Side-chain replacements in a minibinder against an HPr domain-containing protein

The target is an HPr domain-containing protein from unclassified Geomicrobium.

Target sequence: MREAQIITIQLDENQTIFELSHCLSRYKSEVFVKKRVGGALYDVNLKSVLGLINLQLKNDDVVTVYAVGHDSREAVEAAVDFLS

Starting binder: SMLKKELLGYIEKFIALGEKIAGEKIDVDDDYNKVVEYLKNDEIDDAFKQMQQIDIKVLDRLADDDVSKKDQKELVNILKKIHKLFKQIKAALQ

Folding the sequences together gives this model.
Amino acid sequence: MREAQIITIQLDENQTIFELSHCLSRYKSEVFVKKRVGGALYDVNLKSVLGLINLQLKNDDVVTVYAVGHDSREAVEAAVDFLS
Amino acid sequence: SMLKKELLGYIEKFIALGEKIAGEKIDVDDDYNKVVEYLKNDEIDDAFKQMQQIDIKVLDRLADDDVSKKDQKELVNILKKIHKLFKQIKAALQ
Repeated sequence: MREAQIITIQLDENQTIFELSHCLSRYKSEVFVKKRVGGALYDVNLKSVLGLINLQLKNDDVVTVYAVGHDSREAVEAAVDFLS
Repeated sequence: SMLKKELLGYIEKFIALGEKIAGEKIDVDDDYNKVVEYLKNDEIDDAFKQMQQIDIKVLDRLADDDVSKKDQKELVNILKKIHKLFKQIKAALQ
């Protein structure tokens, strides 16, 4: 199963990318963010902190959050709650 | 090269800190060996993707633990150093 949402990034200054990765570890789905930077499309696994560092998410970025797996709806909702 | 040696040192430091927090070995030996081989062959993008697997596996193991804010910050700072070194090596090869 696949679930996706388009969101605008709003990160709380008290939240860390480590905590996002840790939060998502409870879900069986693979969870990703797609972000367009110029002409390039980046697709990053949210369980990878190194991948998130490379993506350089900033507030007001518009991204697609998606997940693939049995619990994909719950995983996307959790990721969206963290990121928006 | 000197940058590749430094990079491998920081990857080892990341794994060691993960194992210290977990209190047990984390099985990433095959992934680490693939990073070494990719770096030897100047396949820097493949090495970076392989390092993300190490990252995911270590963090998946730590999901069962209460990781202190201090340890969280240290893990992230090591990964930032790793990211910087990957970018420097890729730039040096272009």

All structures and effects described here were predicted rather than measured, and real binding may differ.

1. Relative to the starting design, the first incumbent, Asp55Pro/Ile82Asn gave a far poorer predicted binder. Asp55, in the binder's third helix, had hydrogen-bonded to target Ser48 and the backbone of Val49 and Leu50, while Ile82, in the fourth helix, lay against Leu50. The variant could not be placed reliably on the target. Proline cannot reproduce those bonds and tends to disrupt helices, but the polar asparagine may also have contributed.

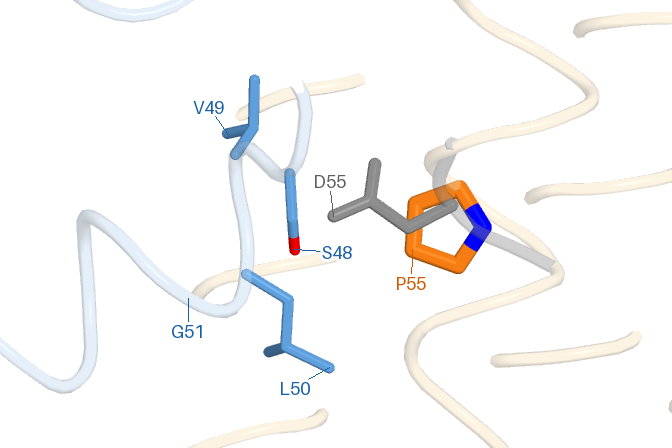
Asp55Pro laid onto the earlier pose beside target Ser48, Val49 and Leu50, with the old side chain gray, the new one orange and target residues blue. Throughout, dashed lines are the polar contacts of just the one model drawn; some don't hold up in repeat predictions, and the text doesn't count them.

2. Phe86Tyr left the modelled binder no more or less sticky toward the target. Phe86, in the fourth helix, had no consistent contact, and tyrosine only grazed target Asn54. Target Leu50 gained binder Asp55 and Leu79 as neighbours but lost Met51. The incumbent stayed.

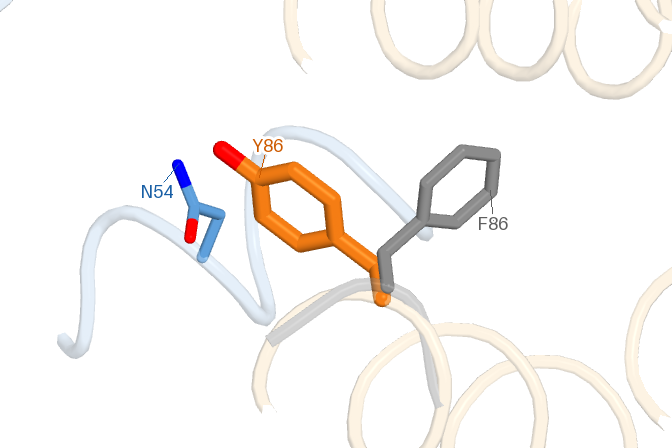
Phe86Tyr beside target Asn54.

3. Incorporating Val76Leu/Lys80Leu/Ile82Leu did not appreciably alter predicted affinity. Along the binder's fourth helix, Leu76 reached target Phe18 more fully than valine had, and Leu80 took over lysine's contact with Ile53. Leu82 lost target Leu50, however, and binder Val67 left Phe18. Gains and losses may have cancelled, and the variant was not kept.

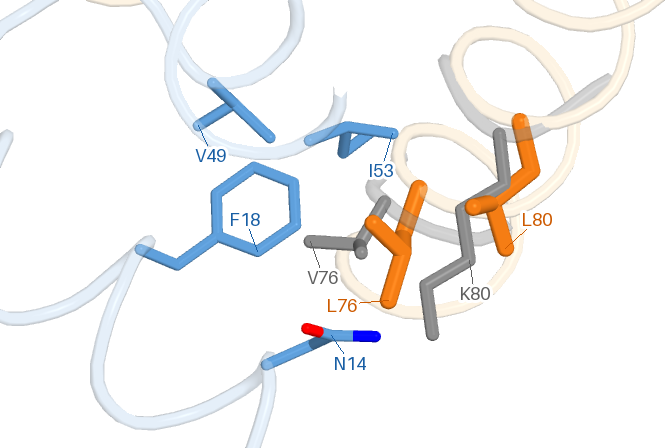
Val76Leu and Lys80Leu with target Phe18, Val49 and Ile53.

4. With Glu37Asp, the computed interaction was essentially unaffected. This position in the binder's second helix made no sustained target contact with either acid, so shortening the side chain had little to disturb. The incumbent remained.

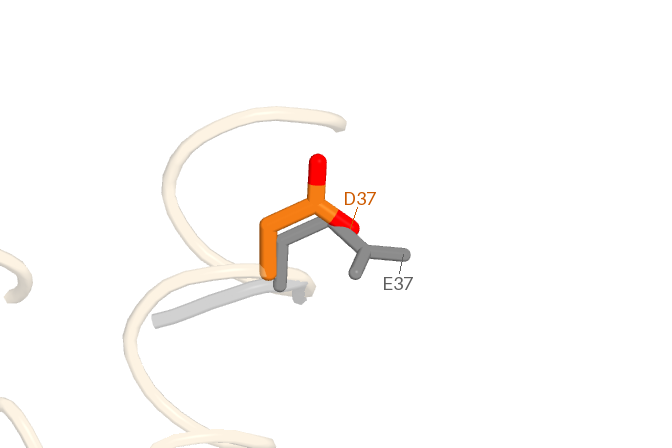
Glu37Asp, with no target residue close enough to draw.

5. Gln88Lys produced a predicted binder equivalent to the incumbent and was not adopted. Neither residue at this fourth-helix position engaged the target, and the added positive charge apparently found no partner there.

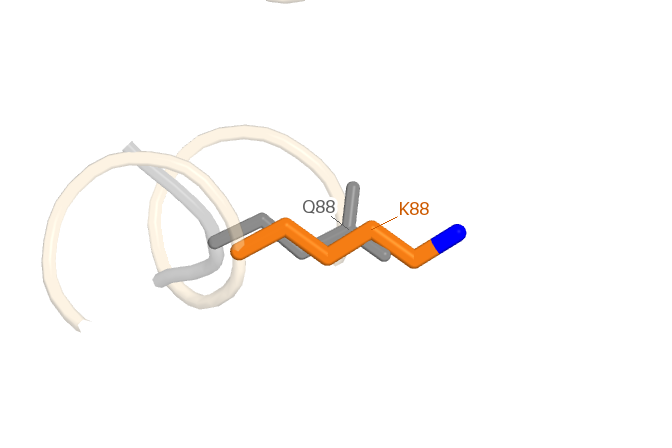
Gln88Lys, with no target residue within drawing range.

6. Asp55Glu/Leu59Ile/Lys80Arg rendered the binder less sticky in the prediction. Glu55 preserved the hydrogen bonds to target Ser48, Val49 and Leu50. Binder Ile59 kept target Phe18 but traded Val49 for Ser21 and His22, Arg80 only brushed Ile53, and binder Ile56 lost Asn45. The longer carboxylate may have displaced its surroundings, although its effect could not be separated from the others. The incumbent held.

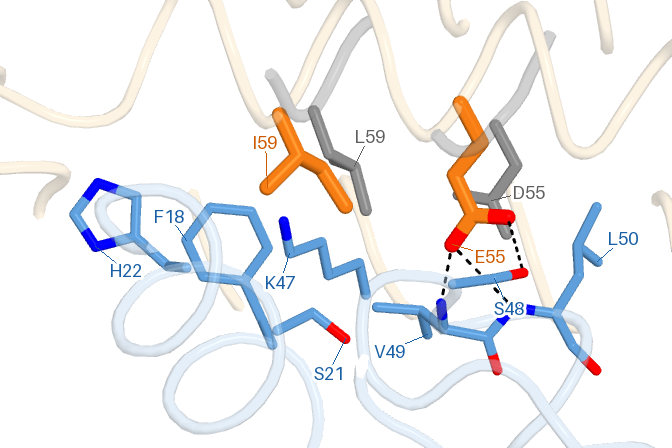
Asp55Glu and Leu59Ile among target Phe18, Ser21, His22, Ser48, Val49 and Leu50.

7. Asp55Ser/Lys80Met sharply reduced predicted affinity and was dropped. Binder Met80 still rested on target Ile53, but Ser55 made none of aspartate's hydrogen bonds, and neighbouring Ile56 lost target Asn45 and Lys47. A new bond from binder Gln52 to Ser48 did not compensate. Target Val49 and Leu50 begin a helix, where exposed backbone NH groups welcome a carboxylate; serine was probably too short, and lacked the charge, to cap them.

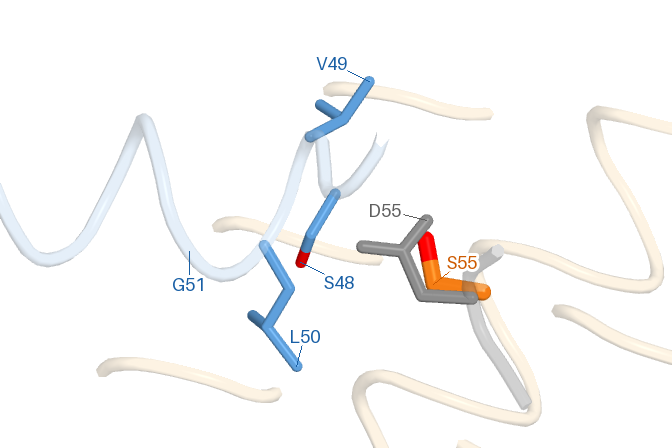
Asp55Ser facing target Ser48, Val49, Leu50 and Gly51.

8. Under Ile56Met/Gln72Asn, the modelled interaction was disfavoured, and the incumbent stayed. Binder Met56 met the same target residues as isoleucine had, Asn45, Lys47 and Ser48, and Asn72 remained against Phe18. Methionine is more flexible and asparagine shorter than the residues they replaced, but the contacts themselves did not explain the decline.

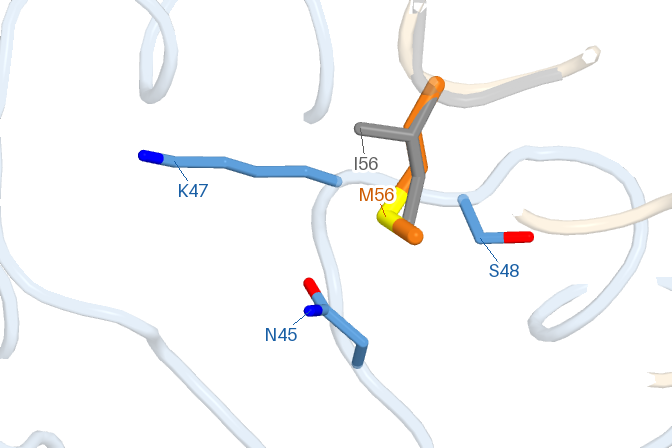
Ile56Met against target Asn45, Lys47 and Ser48.

9. Val67Phe/Gln72Leu/Leu75Ala made a poorer predicted binder than the incumbent and was set aside. Binder Val67, in the loop before the fourth helix, had joined Gln72 and Leu75 around target Phe18. None of the three new residues held that contact. Uncovering the aromatic ring was the likely cost, even though two of the replacements added hydrophobic bulk.

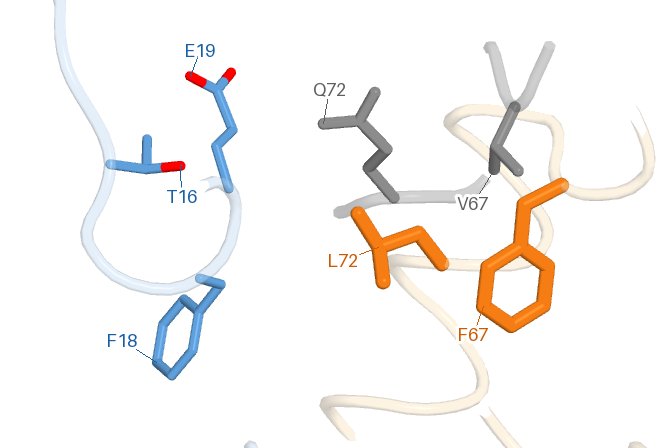
Gln72Leu and Val67Phe near target Thr16, Phe18 and Glu19.

10. His83Met left the binder less sticky in the model and was not retained. Histidine, in the fourth helix, had touched target Ile53 and hydrogen-bonded to Asn54. Methionine touched both and added Leu50, but gave up the bond. Across the interface, binder Gln52, Asp55 and Ile56 each lost a contact, suggesting that the long side chain disturbed the seating of the third helix.

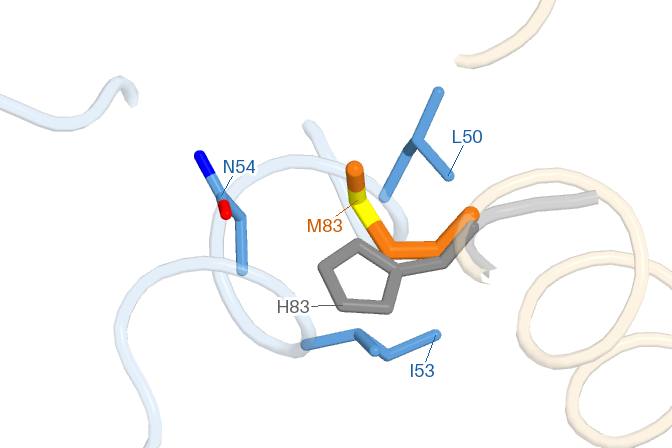
His83Met with target Leu50, Ile53 and Asn54.

11. Incorporating Val76Met/His83Ile greatly lowered predicted affinity, leaving the incumbent in place. Binder Met76 spread across target Ile17, Phe18, Val49 and Ile53, while Ile83 touched Leu50, Ile53 and Asn54 without histidine's hydrogen bond. Binder Val67 came off Phe18. More extensive contact did not mean a better fit; crowding was possible, but neither replacement could be singled out.

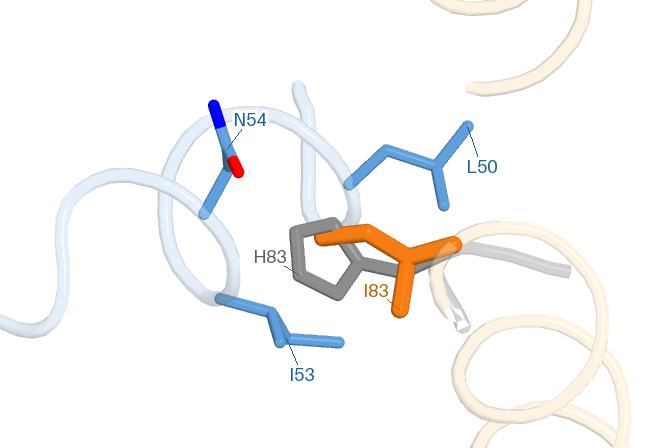
His83Ile with target Leu50, Ile53 and Asn54.

12. With Gln52Ile/Asp60Ala/His83Val, the computed interaction was favoured, and this variant became the incumbent. Binder Val83 sat against target Leu50 and Ile53, so the hydrogen bond to Asn54 was evidently dispensable here. Ile52 only skimmed target Ser48 and Leu50, and Ala60, like the aspartate before it, skimmed Ser25. The backbones of binder Leu62 and Asp65 gained hydrogen bonds to target His22. Valine may have allowed closer seating than methionine or isoleucine, though the credit belonged to the three replacements together.

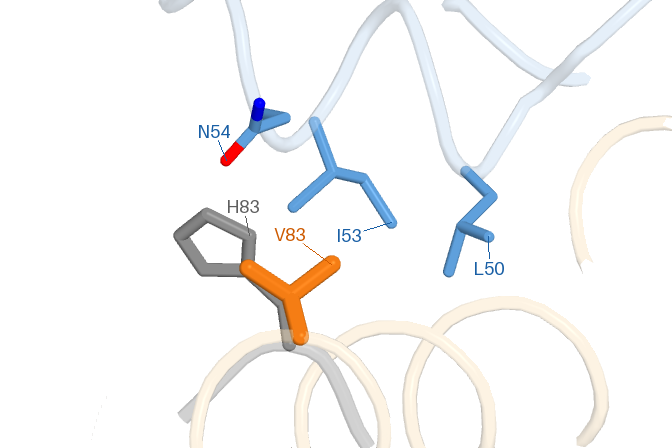
His83Val with target Leu50, Ile53 and Asn54.

13. Relative to this new incumbent, Phe86Tyr made a better predicted binder and was carried forward. As in variant 2, the tyrosine just reached target Asn54, and binder Met51 lost Leu50. Those contacts did not explain why a previously neutral replacement now helped. Its value apparently depended on the background, perhaps on having valine one helical turn away at binder position 83.

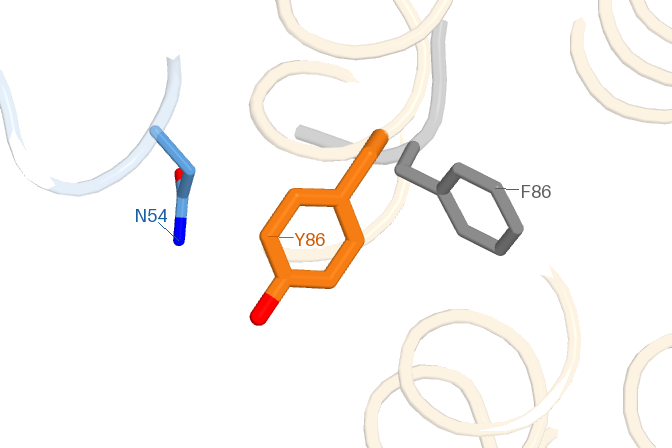
Phe86Tyr in the Val83 background, beside target Asn54.

14. Leu59Asn/Asp65Val rendered the modelled binder stickier and became the incumbent. In the third helix, Leu59 had lain against target Phe18 and Val49; asparagine instead hydrogen-bonded to the backbone of target Lys47. Binder Val65 kept the loop's bond to His22, which used the main chain and so survived the exchange. A well-placed amide may have been worth more than the lost hydrophobic contact, but removing the charge at position 65 could also have helped.

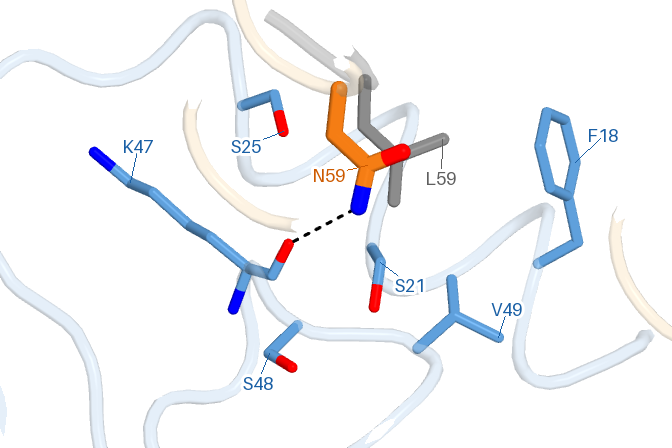
Leu59Asn among target Phe18, Lys47, Ser48 and Val49.

15. Phe48Ser/Asp55Val/Val83Gln cut predicted affinity severely and was discarded. Binder Phe48 had covered target Leu50 and Asn54, and Val83 had met both of these and Ile53. The variant had no dependable bound arrangement, plausibly because it made this hydrophobic cover polar while also removing the Asp55 carboxylate from the target's helix end.

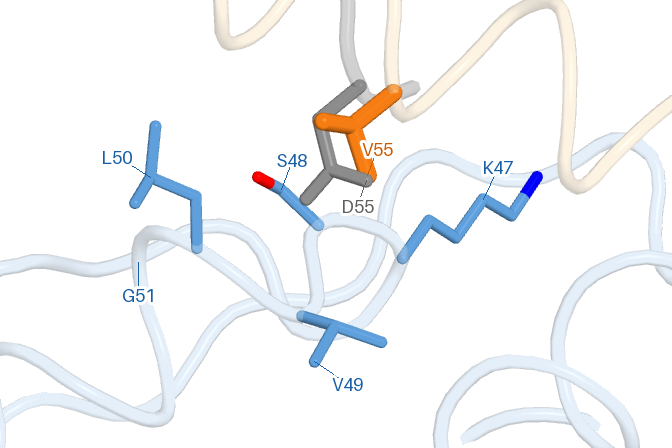
Asp55Val near target Lys47, Ser48, Val49 and Leu50.

16. Under Leu79Tyr, the predicted interaction was about the same, and the incumbent stood. The ring, on the binder's fourth helix, kept leucine's contacts with target Val49 and Leu50 and extended to Ile53. Meanwhile binder Lys80 lost Ile53 and Val76 lost Phe18, so the extra bulk seemed merely to redistribute the packing.

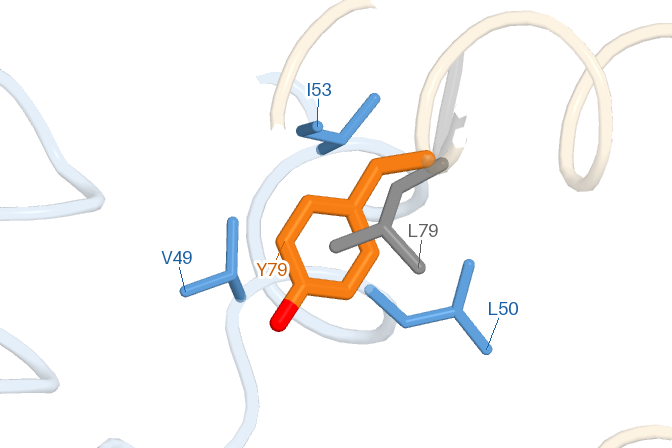
Leu79Tyr against target Val49, Leu50 and Ile53.

17. Phe48Gln/Asp55Leu/Leu62Asp gave a much poorer predicted binder than the incumbent, with no trustworthy placement on the target, and was not kept. Binder Leu62 had bonded to target His22 through its backbone, and Phe48 had shielded Leu50. Leucine at position 55 is close to aspartate in shape but cannot accept hydrogen bonds. That loss was a likely cause, alongside the removal of two hydrophobic side chains.

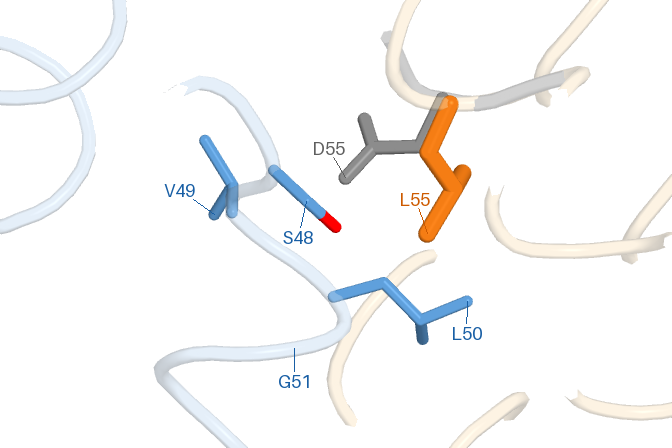
Asp55Leu laid onto the earlier pose beside target Ser48, Val49 and Leu50.

18. Asp64Glu/Val76Arg/Tyr86His left the binder far less sticky in the prediction, and the incumbent remained. Binder Arg76 gave up valine's contact with target Phe18 and only grazed Ile53. Glu64 and His86 lost their predecessors' faint contacts with target Arg26 and Asn54. Both binder backbone bonds to His22 disappeared, as did the contact of binder Ala63 with Ser25. A long, charged residue on this hydrophobic patch may have pried the loop away, although it was not tested alone.

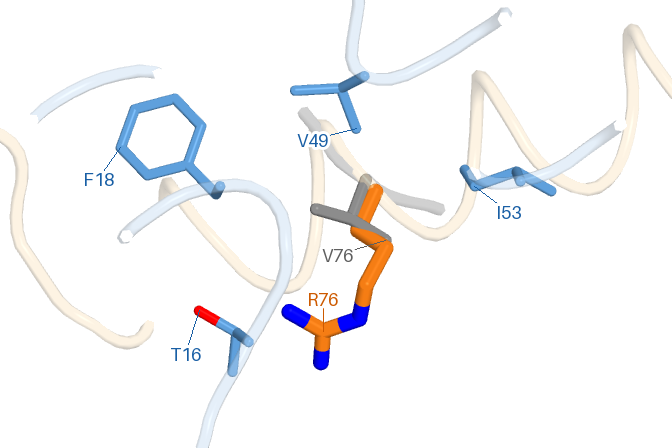
Val76Arg near target Phe18, Val49 and Ile53.

The best design was variant 14, carrying Gln52Ile/Leu59Asn/Asp60Ala/Asp65Val/His83Val/Phe86Tyr. It was predicted to bind far better than the starting design, with a confidently modelled interface.

Final binder: SMLKKELLGYIEKFIALGEKIAGEKIDVDDDYNKVVEYLKNDEIDDAFKQMIQIDIKVNARLADVDVSKKDQKELVNILKKIVKLYKQIKAALQ

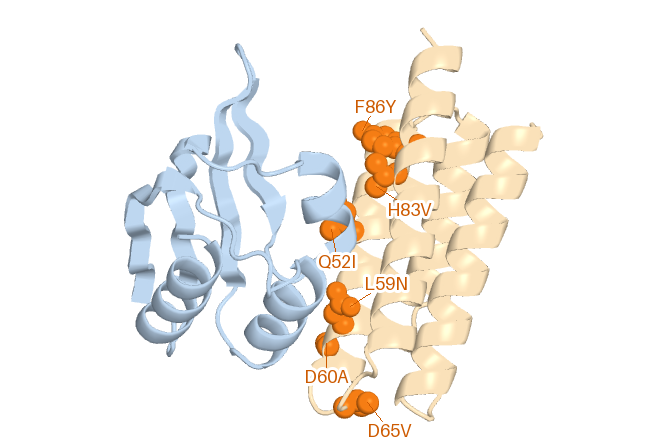
The final complex, with the target pale blue, the binder pale orange and side chains that differ from the start as orange spheres.

For this target, the predictions favoured a polar anchor surrounded by closely fitted packing. The anchor was binder Asp55, bonded to target Ser48 and the backbone of Val49 and Leu50. Every variant that replaced it fared worse, though always with other replacements present, and the glutamate variant, which kept the bonds, suffered least. Beside it, the best design used Ile56 against target Asn45, Lys47 and Ser48, and an amide, Asn59, to reach the Lys47 backbone.

The target's Val49, Leu50 and Ile53 were best served by hydrophobic cover from binder Phe48, Leu79, Ile82 and a compact Val83, with Tyr86 helpful in that setting. Target Phe18 was enclosed by binder Val67, Gln72, Leu75 and Val76. At the rim, binder Lys69 paired with target Glu19, and the backbone of binder residues 62, 63 and 65 bonded to His22 and Arg26. The predictions argued against losing the carboxylate at position 55, uncovering Phe18 or Leu50, and combinations placing methionine or arginine at position 76. Added bulk gave no reliable gain, and the conservative replacements away from the interface made no evident difference.